Side-chain swaps in a minibinder against a metagenomic tail protein

Target, a tail protein from metagenomes (possibly a single domain of it): MSALNELALTIVASVSSVDMKTAQANTLYTVPTSKVFYPVMVVVRDPSASMAGGTDYDIGTGANCDTWRQTVDLSSMTTLATDFMVIHGADVTKYTECAAADAFGIKVITGTTAACTATIDVIGYLTDA

Starting design, a 63-residue minibinder: QIYFDFPPTDDIEEEIEDTEAFIKLLEDSLKNHRDKMSKELIELIELIIKKAKKYLKELKKEQ

This is the structural model for those sequences.
């Protein structure tokens, strides 16, 4: 197994029109067969409306999307067009490992007040299992 | 406007340290692996570094 510092970062998914209001889990990226994924950052961009009220999102694997980051507050994104949020891991020196077939997603716990969709980029290291 | 979400903390010095560590991770990634990255990712990382350094300056003014 190669050390992660020998790997290049990759955008593994860019998912448009993700519902930021409805309390639900949204799959962003499913780890391919025979691969392992280490998330480094998630970018939320191009909201269709103000994200005011969107104060609680979980990001990660599992049914509750909660293995990487919890209780992310996106509500500051109230100016459209060029706003985006960069979310990185809770400890930039530790990595969450996502196994083959794991679904990496974002779960809306407390979503936006207004109807709102956004584009979400998932960025990290993808390597052989 | 670029926003950054770090783990919750009331300590501005901890937020500065986290921001510095994140910038270093991204800068090292570019230094060591630029030739393996897509143009789109390189441009995104460079933008994020630029904005994170601006954010860091604002944090340090609050010390």
């Amino acid at each position: 197994m190669s050390a992660l510092n020998e790997l290049a970062l990759t955008i593994v998914a860019s998912v448009s029109s993700v519902d930021m209001k409805t309390a639900q889990a949204n799959t962003l990226y499913t780890v391919p067969t025979s691969k392992v994924f280490y998330p480094v950052m998630v970018v939320v961009r191009d909201p269709s409306a103000s994200m005011a009220g969107g104060t609680d999102y979980d990001i990660g694997t599992g049914a509750n999307c909660d293995t990487w980051r919890q209780t992310v507050d996106l509500s500051s994104m109230t100016t459209l067009a060029t706003d985006f949020m960069v979310i990185h891991g809770a400890d930039v020196t530790k990595y969450t490992e996502c196994a083959a077939a794991d679904a990496f997603g974002i779960k809306v716990i407390t979503g936006t007040t207004a109807a709102c969709t956004a584009t979400i980029d998932v960025i990290g290291y993808l390597t052989d299992a | 406007q670029i926003y950054f979400d770090f783990p919750p903390t009331d300590d501005i010095e901890e937020e500065i340290e986290d921001t510095e560590a994140f910038i270093k991770l991204l800068e090292d990634s570019l230094k060591n692996h630029r030739d393996k990255m897509s143009k789109e990712l390189i441009e995104l990382i460079e933008l994020i570094i630029k904005k994170a350094k601006k954010y860091l300056k604002e944090l340090k003014k609050e010390q």

The site was a largely hydrophobic stretch of the target's strands and adjoining loops. In the starting design, the binder's N-terminal segment paired backbone to backbone with target Phe84 and Val86. Binder Phe22, on helix 1, and Ile48, on helix 2, both rested on target Met41 and Val86. Near the target's N-terminus, binder His33 hydrogen-bonded to the backbone of target Asn5 and Leu7, while binder Leu41 covered target Leu9, Thr10, Ile11 and Ile123.

All structures and changes in binding described here came from computation, not measurement. Each round made one or more swaps in the working design, meaning the best binder up to that point, and was judged against it.

Round 1. Met37 to Leu appeared inconsequential for predicted binding. In the loop between the binder's helices, methionine had only grazed target Ala8 and Leu9, whereas leucine settled against both. The closer fit brought no clear advantage, and the starting sequence remained the working design.

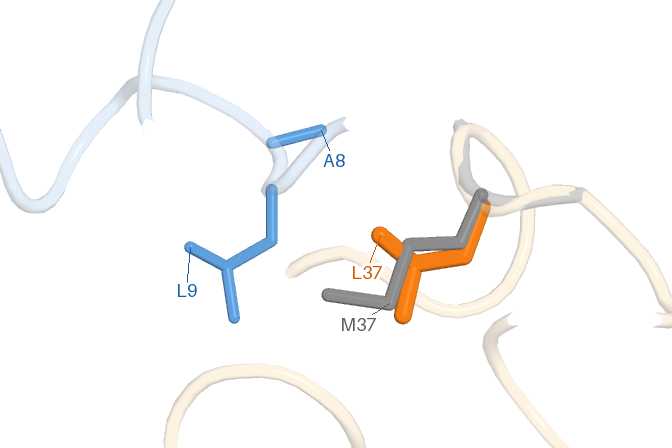
Binder Met37 to Leu beside target Ala8 and Leu9, with the old side chain in gray, the new one in orange and target residues in blue. The close-ups each come from a single predicted structure, whose polar contacts are dashed; only those that persist from model to model count as bonds in the text.

Round 2. Predicted affinity for the variant with Ile2 to Met, Phe4 to Tyr and Leu25 to Gly went down. Met2 kept target Phe84 and added Val86, which Tyr4 also touched, as Phe4 had. Gly25 gave up light contact with target Val40, Val92 and Tyr95, and binder Phe22 came off target Val86. Glycine tends to destabilize helices and was a plausible culprit, though it was not tested alone.

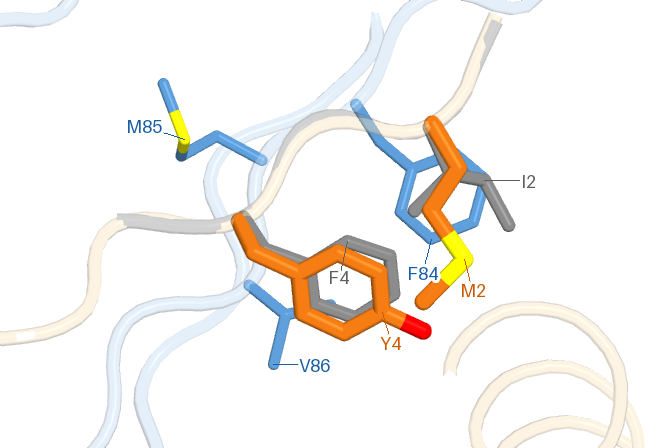
Binder Ile2 to Met and Phe4 to Tyr, with target Phe84, Met85 and Val86.

Round 3. The computed verdict on Pro7 to Leu, Glu17 to Lys and Leu41 to Asp was a probable large loss in affinity. Position 7 still touched target Ala90, and position 17 had no lasting contact either way. Asp41 kept target Thr10 and Ile11 but lost Leu9 and Ile123. A charge in that hydrophobic patch likely hurt, although the other swaps may have contributed.

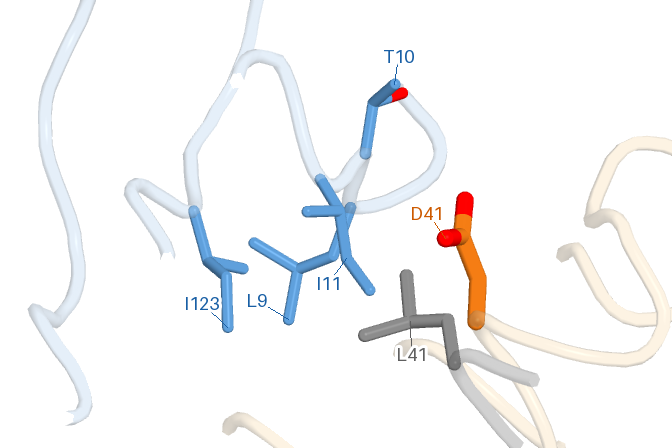
Binder Leu41 to Asp, with target Leu9, Thr10, Ile11 and Ile123.

Round 4. What Pro7 to Tyr produced in the model was essentially unaltered binding. Proline, in the binder's N-terminal segment, had rested on target Ala90, while tyrosine merely brushed target Arg69 and His88. The Ala90 contact therefore seemed dispensable, but the swap was not kept.

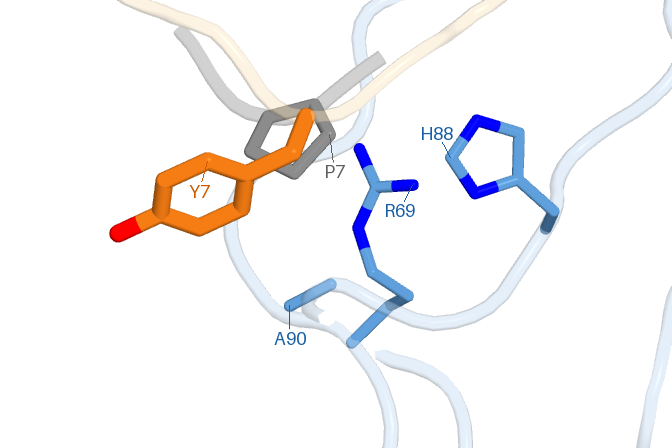
Binder Pro7 to Tyr, with target Arg69, His88 and Ala90.

Round 5. Gln1 to Gly, Ile2 to Met and Lys36 to Glu together appeared beneficial to predicted binding. Gly1 kept a backbone hydrogen bond to target Thr82 but lost those to Asp83 and Phe84. Met2 lay on target Phe84 and Glu36 on target Ala8, like their predecessors. These contacts did not explain the gain, and no single swap could be credited. All three entered the working design.

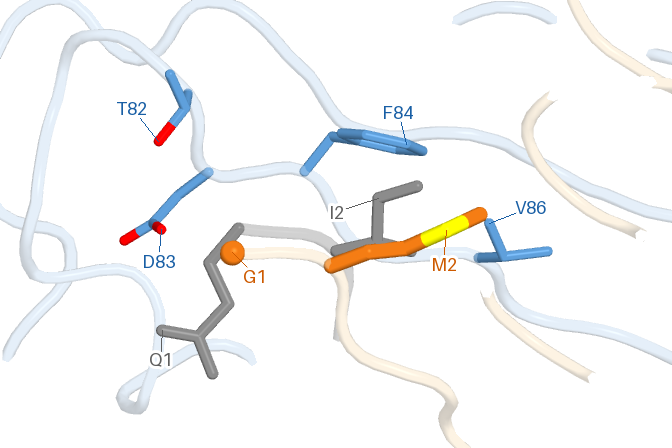
Binder Gln1 to Gly and Ile2 to Met, with target Thr82, Asp83, Phe84 and Val86.

Round 6. Predicted affinity for the Tyr3 to Met variant stayed about the same. Tyrosine had leaned on target Asp83 and paired with the backbone of Phe84. Methionine kept that pairing, extended it to target Val86, and laid its side chain on Ser76, Met77 and Met85 instead. The new contacts may only have offset the loss of the ring, and Tyr3 stayed.

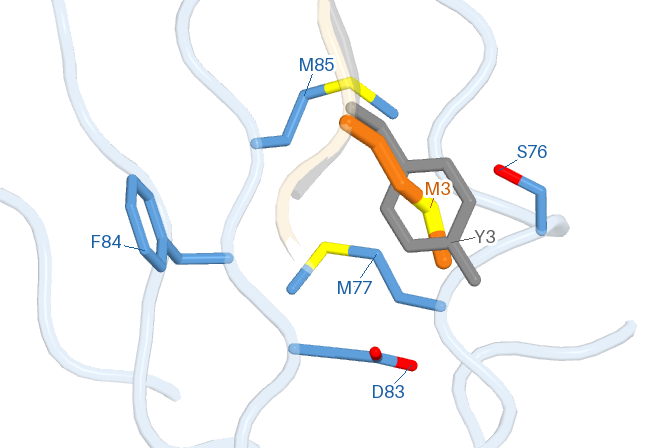
Binder Tyr3 to Met, with target Ser76, Met77, Asp83, Phe84 and Met85.

Round 7. The prediction for Gly1 to Gln, Leu25 to Tyr and His33 to Asn read as a probable loss in affinity. Gln1 traded its backbone bond with target Thr82 for bonds with Asp83 and Phe84, and Tyr25 added a hydrogen bond to target Tyr125. Asn33, however, lost histidine's bonds to the backbone of target Asn5 and Leu7, along with its contact with Glu6. The shorter side chain may have fallen out of reach, though its effect was not isolated.

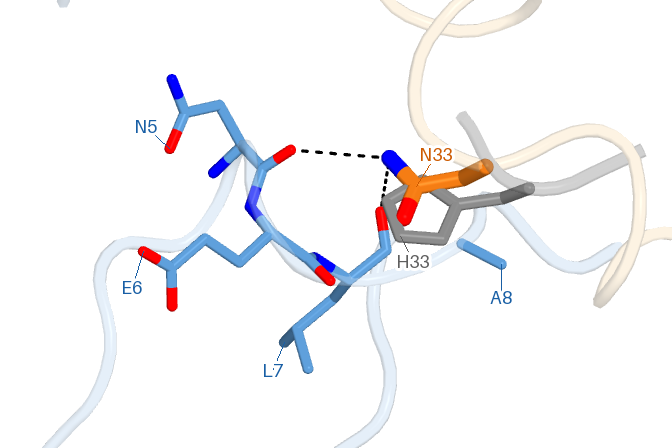
Binder His33 to Asn, with target Asn5, Glu6, Leu7 and Ala8.

Round 8. What Tyr3 to Ile produced was little change in predicted binding. Like methionine, isoleucine left target Asp83 for Ser76, Met77 and Met85 and added backbone pairing with Val86. Three different side chains had now fared alike, suggesting that the backbone mattered more at this position. The working design kept its tyrosine.

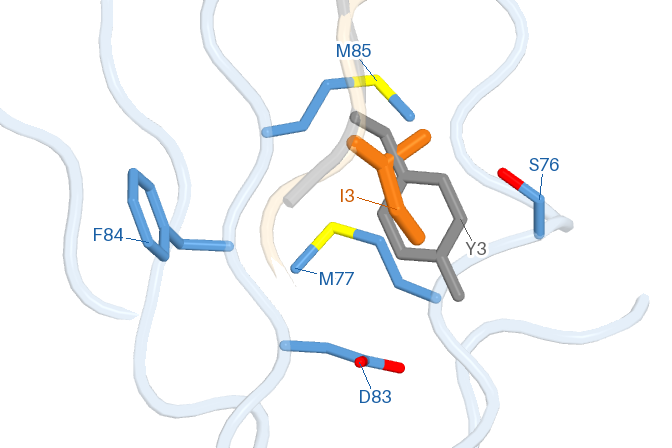
Binder Tyr3 to Ile, with target Ser76, Met77, Asp83, Phe84 and Met85.

Round 9. Phe22 to Met appeared detrimental to modelled binding. From helix 1, the phenyl ring had spanned target Met41, Val86 and His88, but methionine reached only His88. Hydrophobic character alone seemed insufficient, and the breadth and rigidity of the ring probably mattered too.

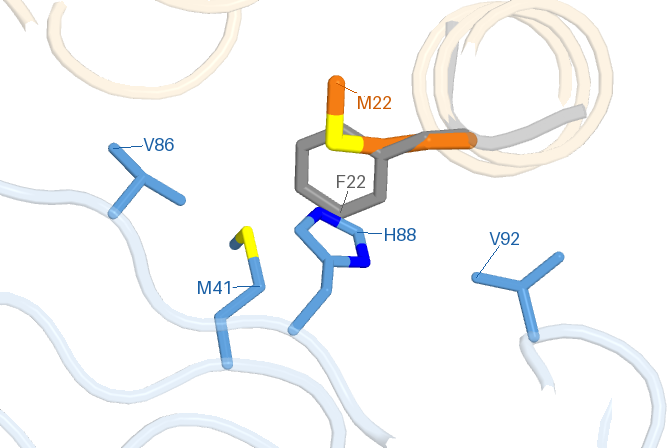
Binder Phe22 to Met, with target Met41, Val86, His88 and Val92.

Round 10. Predicted affinity for the variant with Asp18 to Glu, Leu41 to Tyr and Leu47 to Tyr went down sharply. Glu18 gained a hydrogen bond to the backbone of target Val92 but brought its negative charge near target Asp91. Tyr41 lost target Thr10, while Tyr47 stayed on target Phe84. Charge repulsion or an oversized ring at position 41 could have been responsible, but the swaps could not be separated.

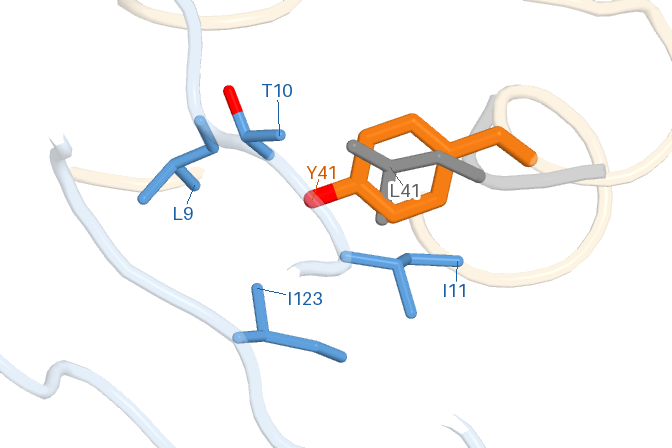
Binder Leu41 to Tyr, with target Leu9, Thr10, Ile11 and Ile123.

Round 11. The computed verdict on Tyr3 to Arg, Met37 to Lys and Ile48 to Glu was a probable large loss in affinity. The variant could not be placed reliably on the target, so its contacts were unknown. Each swap put a charge where an uncharged side chain had met the target. Glu48 was a reasonable suspect, since isoleucine had sat on the target's nonpolar Met41 and Val86.

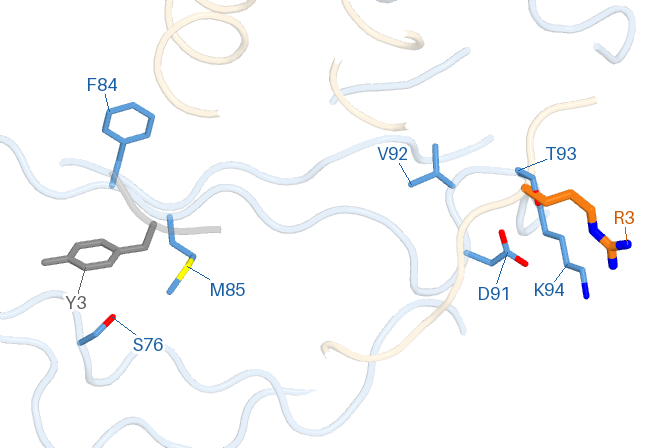
Binder Tyr3 to Arg, with the variant overlaid on the working design's pose and target residues including Ser76, Phe84 and Met85.

Round 12. What Phe22 to Asn produced was weaker predicted binding. Asparagine touched and hydrogen-bonded to target His88 but left Met41 and Val86, and binder Ala21 and Leu25 also lost contacts nearby. As in round 9, holding His88 apparently did not make up for uncovering the hydrophobic pair.

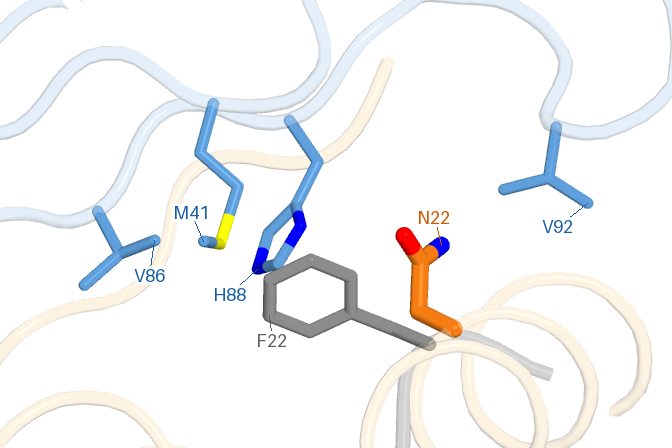
Binder Phe22 to Asn, with target Met41, Val86, His88 and Val92.

Round 13. Leu44 to Val appeared detrimental to predicted binding. Leucine, on helix 2, had just reached target Val43 and Ile123, and the shorter valine made no consistent contact. Either that light touch was useful, or valine, which branches close to the backbone, suited the helix less well.

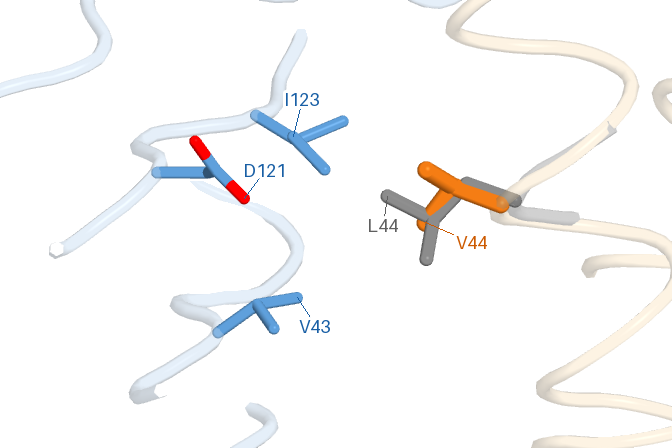
Binder Leu44 to Val, with target Val43, Asp121 and Ile123.

Round 14. Predicted affinity for the Leu41 to Ala variant fell steeply. Alanine held only target Ile11, giving up Leu9, Thr10 and Ile123, and several helix 1 contacts also disappeared. Binder Ile45 picked up target Leu9 without rescuing the design. This single swap pointed to Leu41 as an anchor, consistent with the large losses in the variants carrying aspartate or tyrosine there.

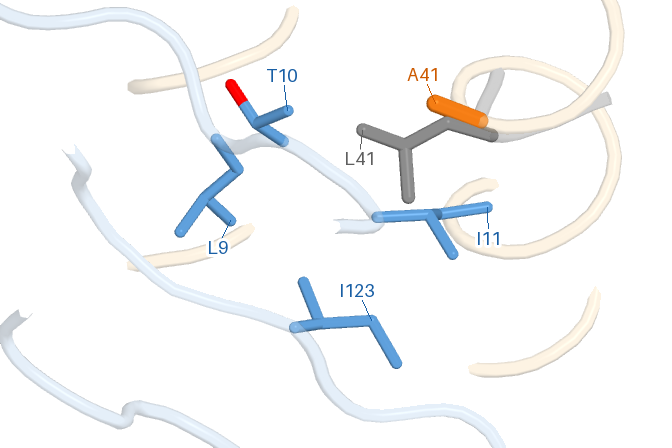
Binder Leu41 to Ala, with target Leu9, Thr10, Ile11 and Ile123.

Round 15. The prediction for Met37 to Leu read as a probable gain in affinity. Leucine sat against target Ala8 and Leu9, nonpolar partners that methionine had only skimmed. The same local change had been neutral in round 1, so the benefit seemed to depend on the round 5 swaps, perhaps the neighboring Glu36, though the contacts did not show how. Leu37 joined the working design.

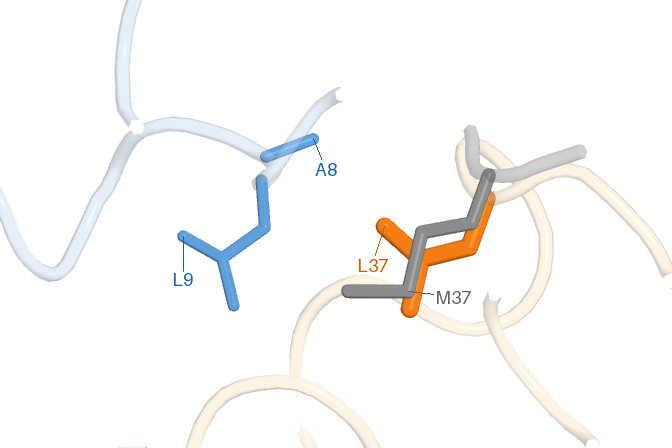
Binder Met37 to Leu, with target Ala8 and Leu9.

Round 16. What Ala21 to Leu produced was much weaker predicted binding. Both side chains touched target Val92 from helix 1. Farther away, binder Phe4 lost its packing with target Phe84, binder Asp5 lost its backbone pairing with the same residue, and binder Pro7 left target Val72. The extra bulk may have shifted the binder enough to disturb its N-terminal segment.

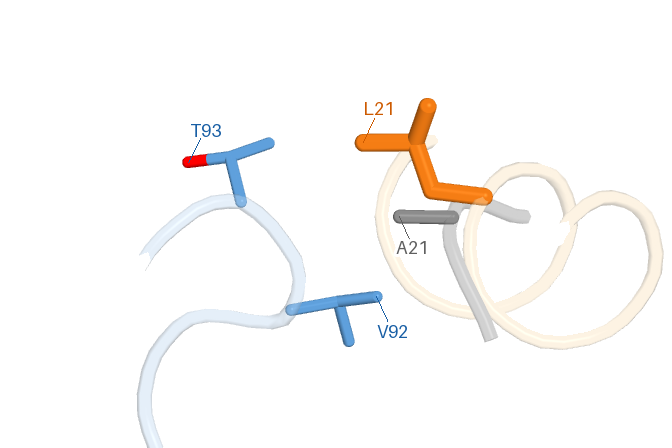
Binder Ala21 to Leu, with target Val92 and Thr93.

Round 17. Glu15 to Lys appeared strongly detrimental to predicted binding. The helix 1 glutamate had hydrogen-bonded to target His88, whereas lysine found no stable partner. Binder Phe4 and Asp5 again lost target Phe84, and binder Phe6 lost target Val86. A carboxylate can accept a hydrogen bond from histidine, which a charged lysine cannot, and that link may have steadied the wider interface.

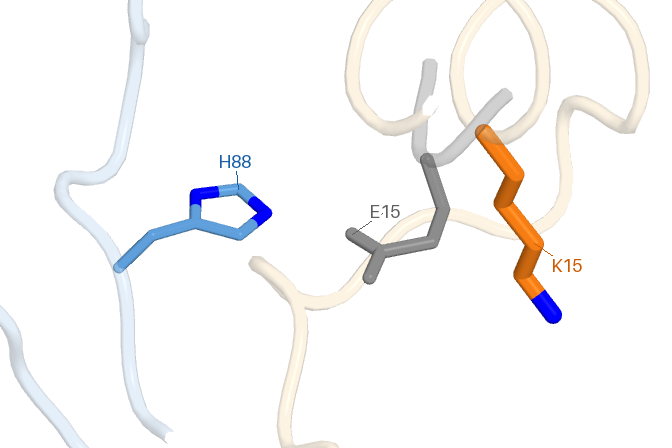
Binder Glu15 to Lys, with target His88.

Round 18. Predicted affinity for the Thr19 to Val variant dropped sharply. Threonine, on helix 1, had only brushed target His88, and valine made no lasting contact, a difference too small to explain the result. Binder Phe4, Asp5 and Phe6 lost the same contacts as in round 17. Since the two side chains are similar in size, the hydroxyl may have helped to organize the binder itself.

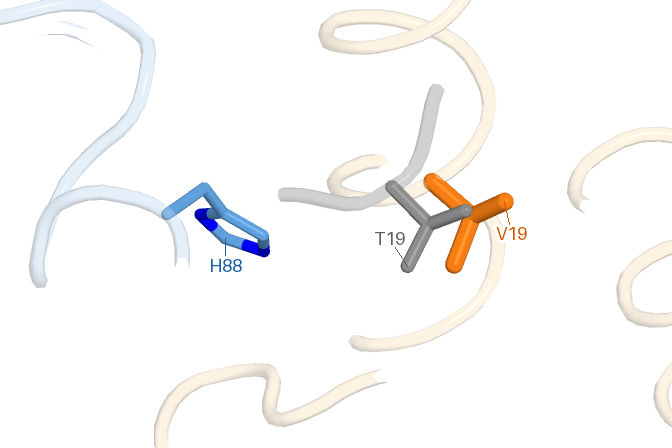
Binder Thr19 to Val, with target His88.

Round 19. The computed verdict on Lys51 to Asn was a probable loss in affinity. Neither residue held onto the target from this helix 2 position. Binder Gly1 and Met2 gained contacts, but Phe4, Asp5 and Phe6 again lost theirs with target Phe84 or Val86. The effect was presumably indirect, perhaps reflecting asparagine's weaker tendency to form helices.

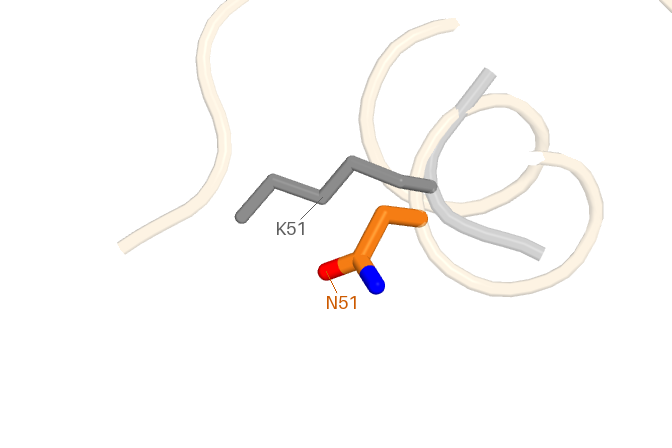
Binder Lys51 to Asn, with no target residue near enough to draw.

The best design overall was the working design from round 15, which carried Gln1 to Gly, Ile2 to Met, Lys36 to Glu and Met37 to Leu. It was predicted to bind far better than the start, and its interface was modelled with confidence.

Final design: GMYFDFPPTDDIEEEIEDTEAFIKLLEDSLKNHRDELSKELIELIELIIKKAKKYLKELKKEQ

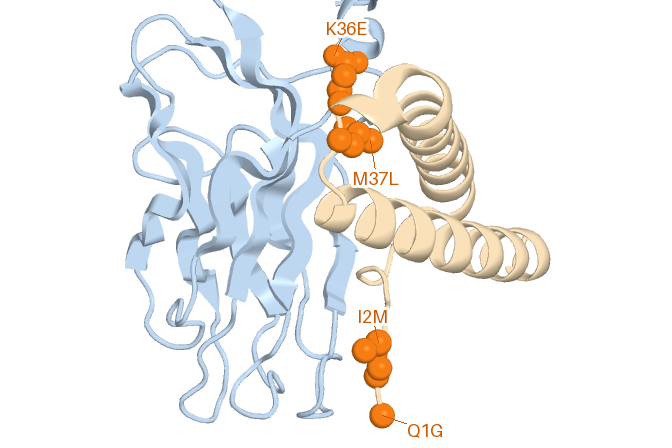
The whole final complex, with the target in pale blue, the binder in pale orange and side chains that differ from the start as orange spheres.

The predictions favored a binder with well-fitted hydrophobic side chains on two patches. On the target's Ala8 to Ile11 stretch and Ile123, that meant leucine at binder position 41 and, alongside the round 5 swaps, at 37, with leucine also preferred to valine at 44. On target Met41 and Val86, it meant an aromatic ring at binder position 22 and probably a nonpolar residue such as isoleucine at 48. The favored polar links were binder Glu15 to target His88 and, less certainly, binder His33 to the backbone of target Asn5 and Leu7.

They also favored an N-terminal segment paired with the backbone of target Phe84 and Val86, in which binder position 3 tolerated tyrosine, methionine or isoleucine. Every swap that cost binder Phe4 and Asp5 their hold on target Phe84 was predicted to weaken binding, which argued for keeping a small Ala21, the hydroxyl of Thr19 and even Lys51, away from the target. The predictions weighed against shrinking the hydrophobic anchors, adding bulk at 21 or reversing the charge at 15 and, from combined swaps only, against glycine at 25, tyrosine at 41 and charges on either hydrophobic patch.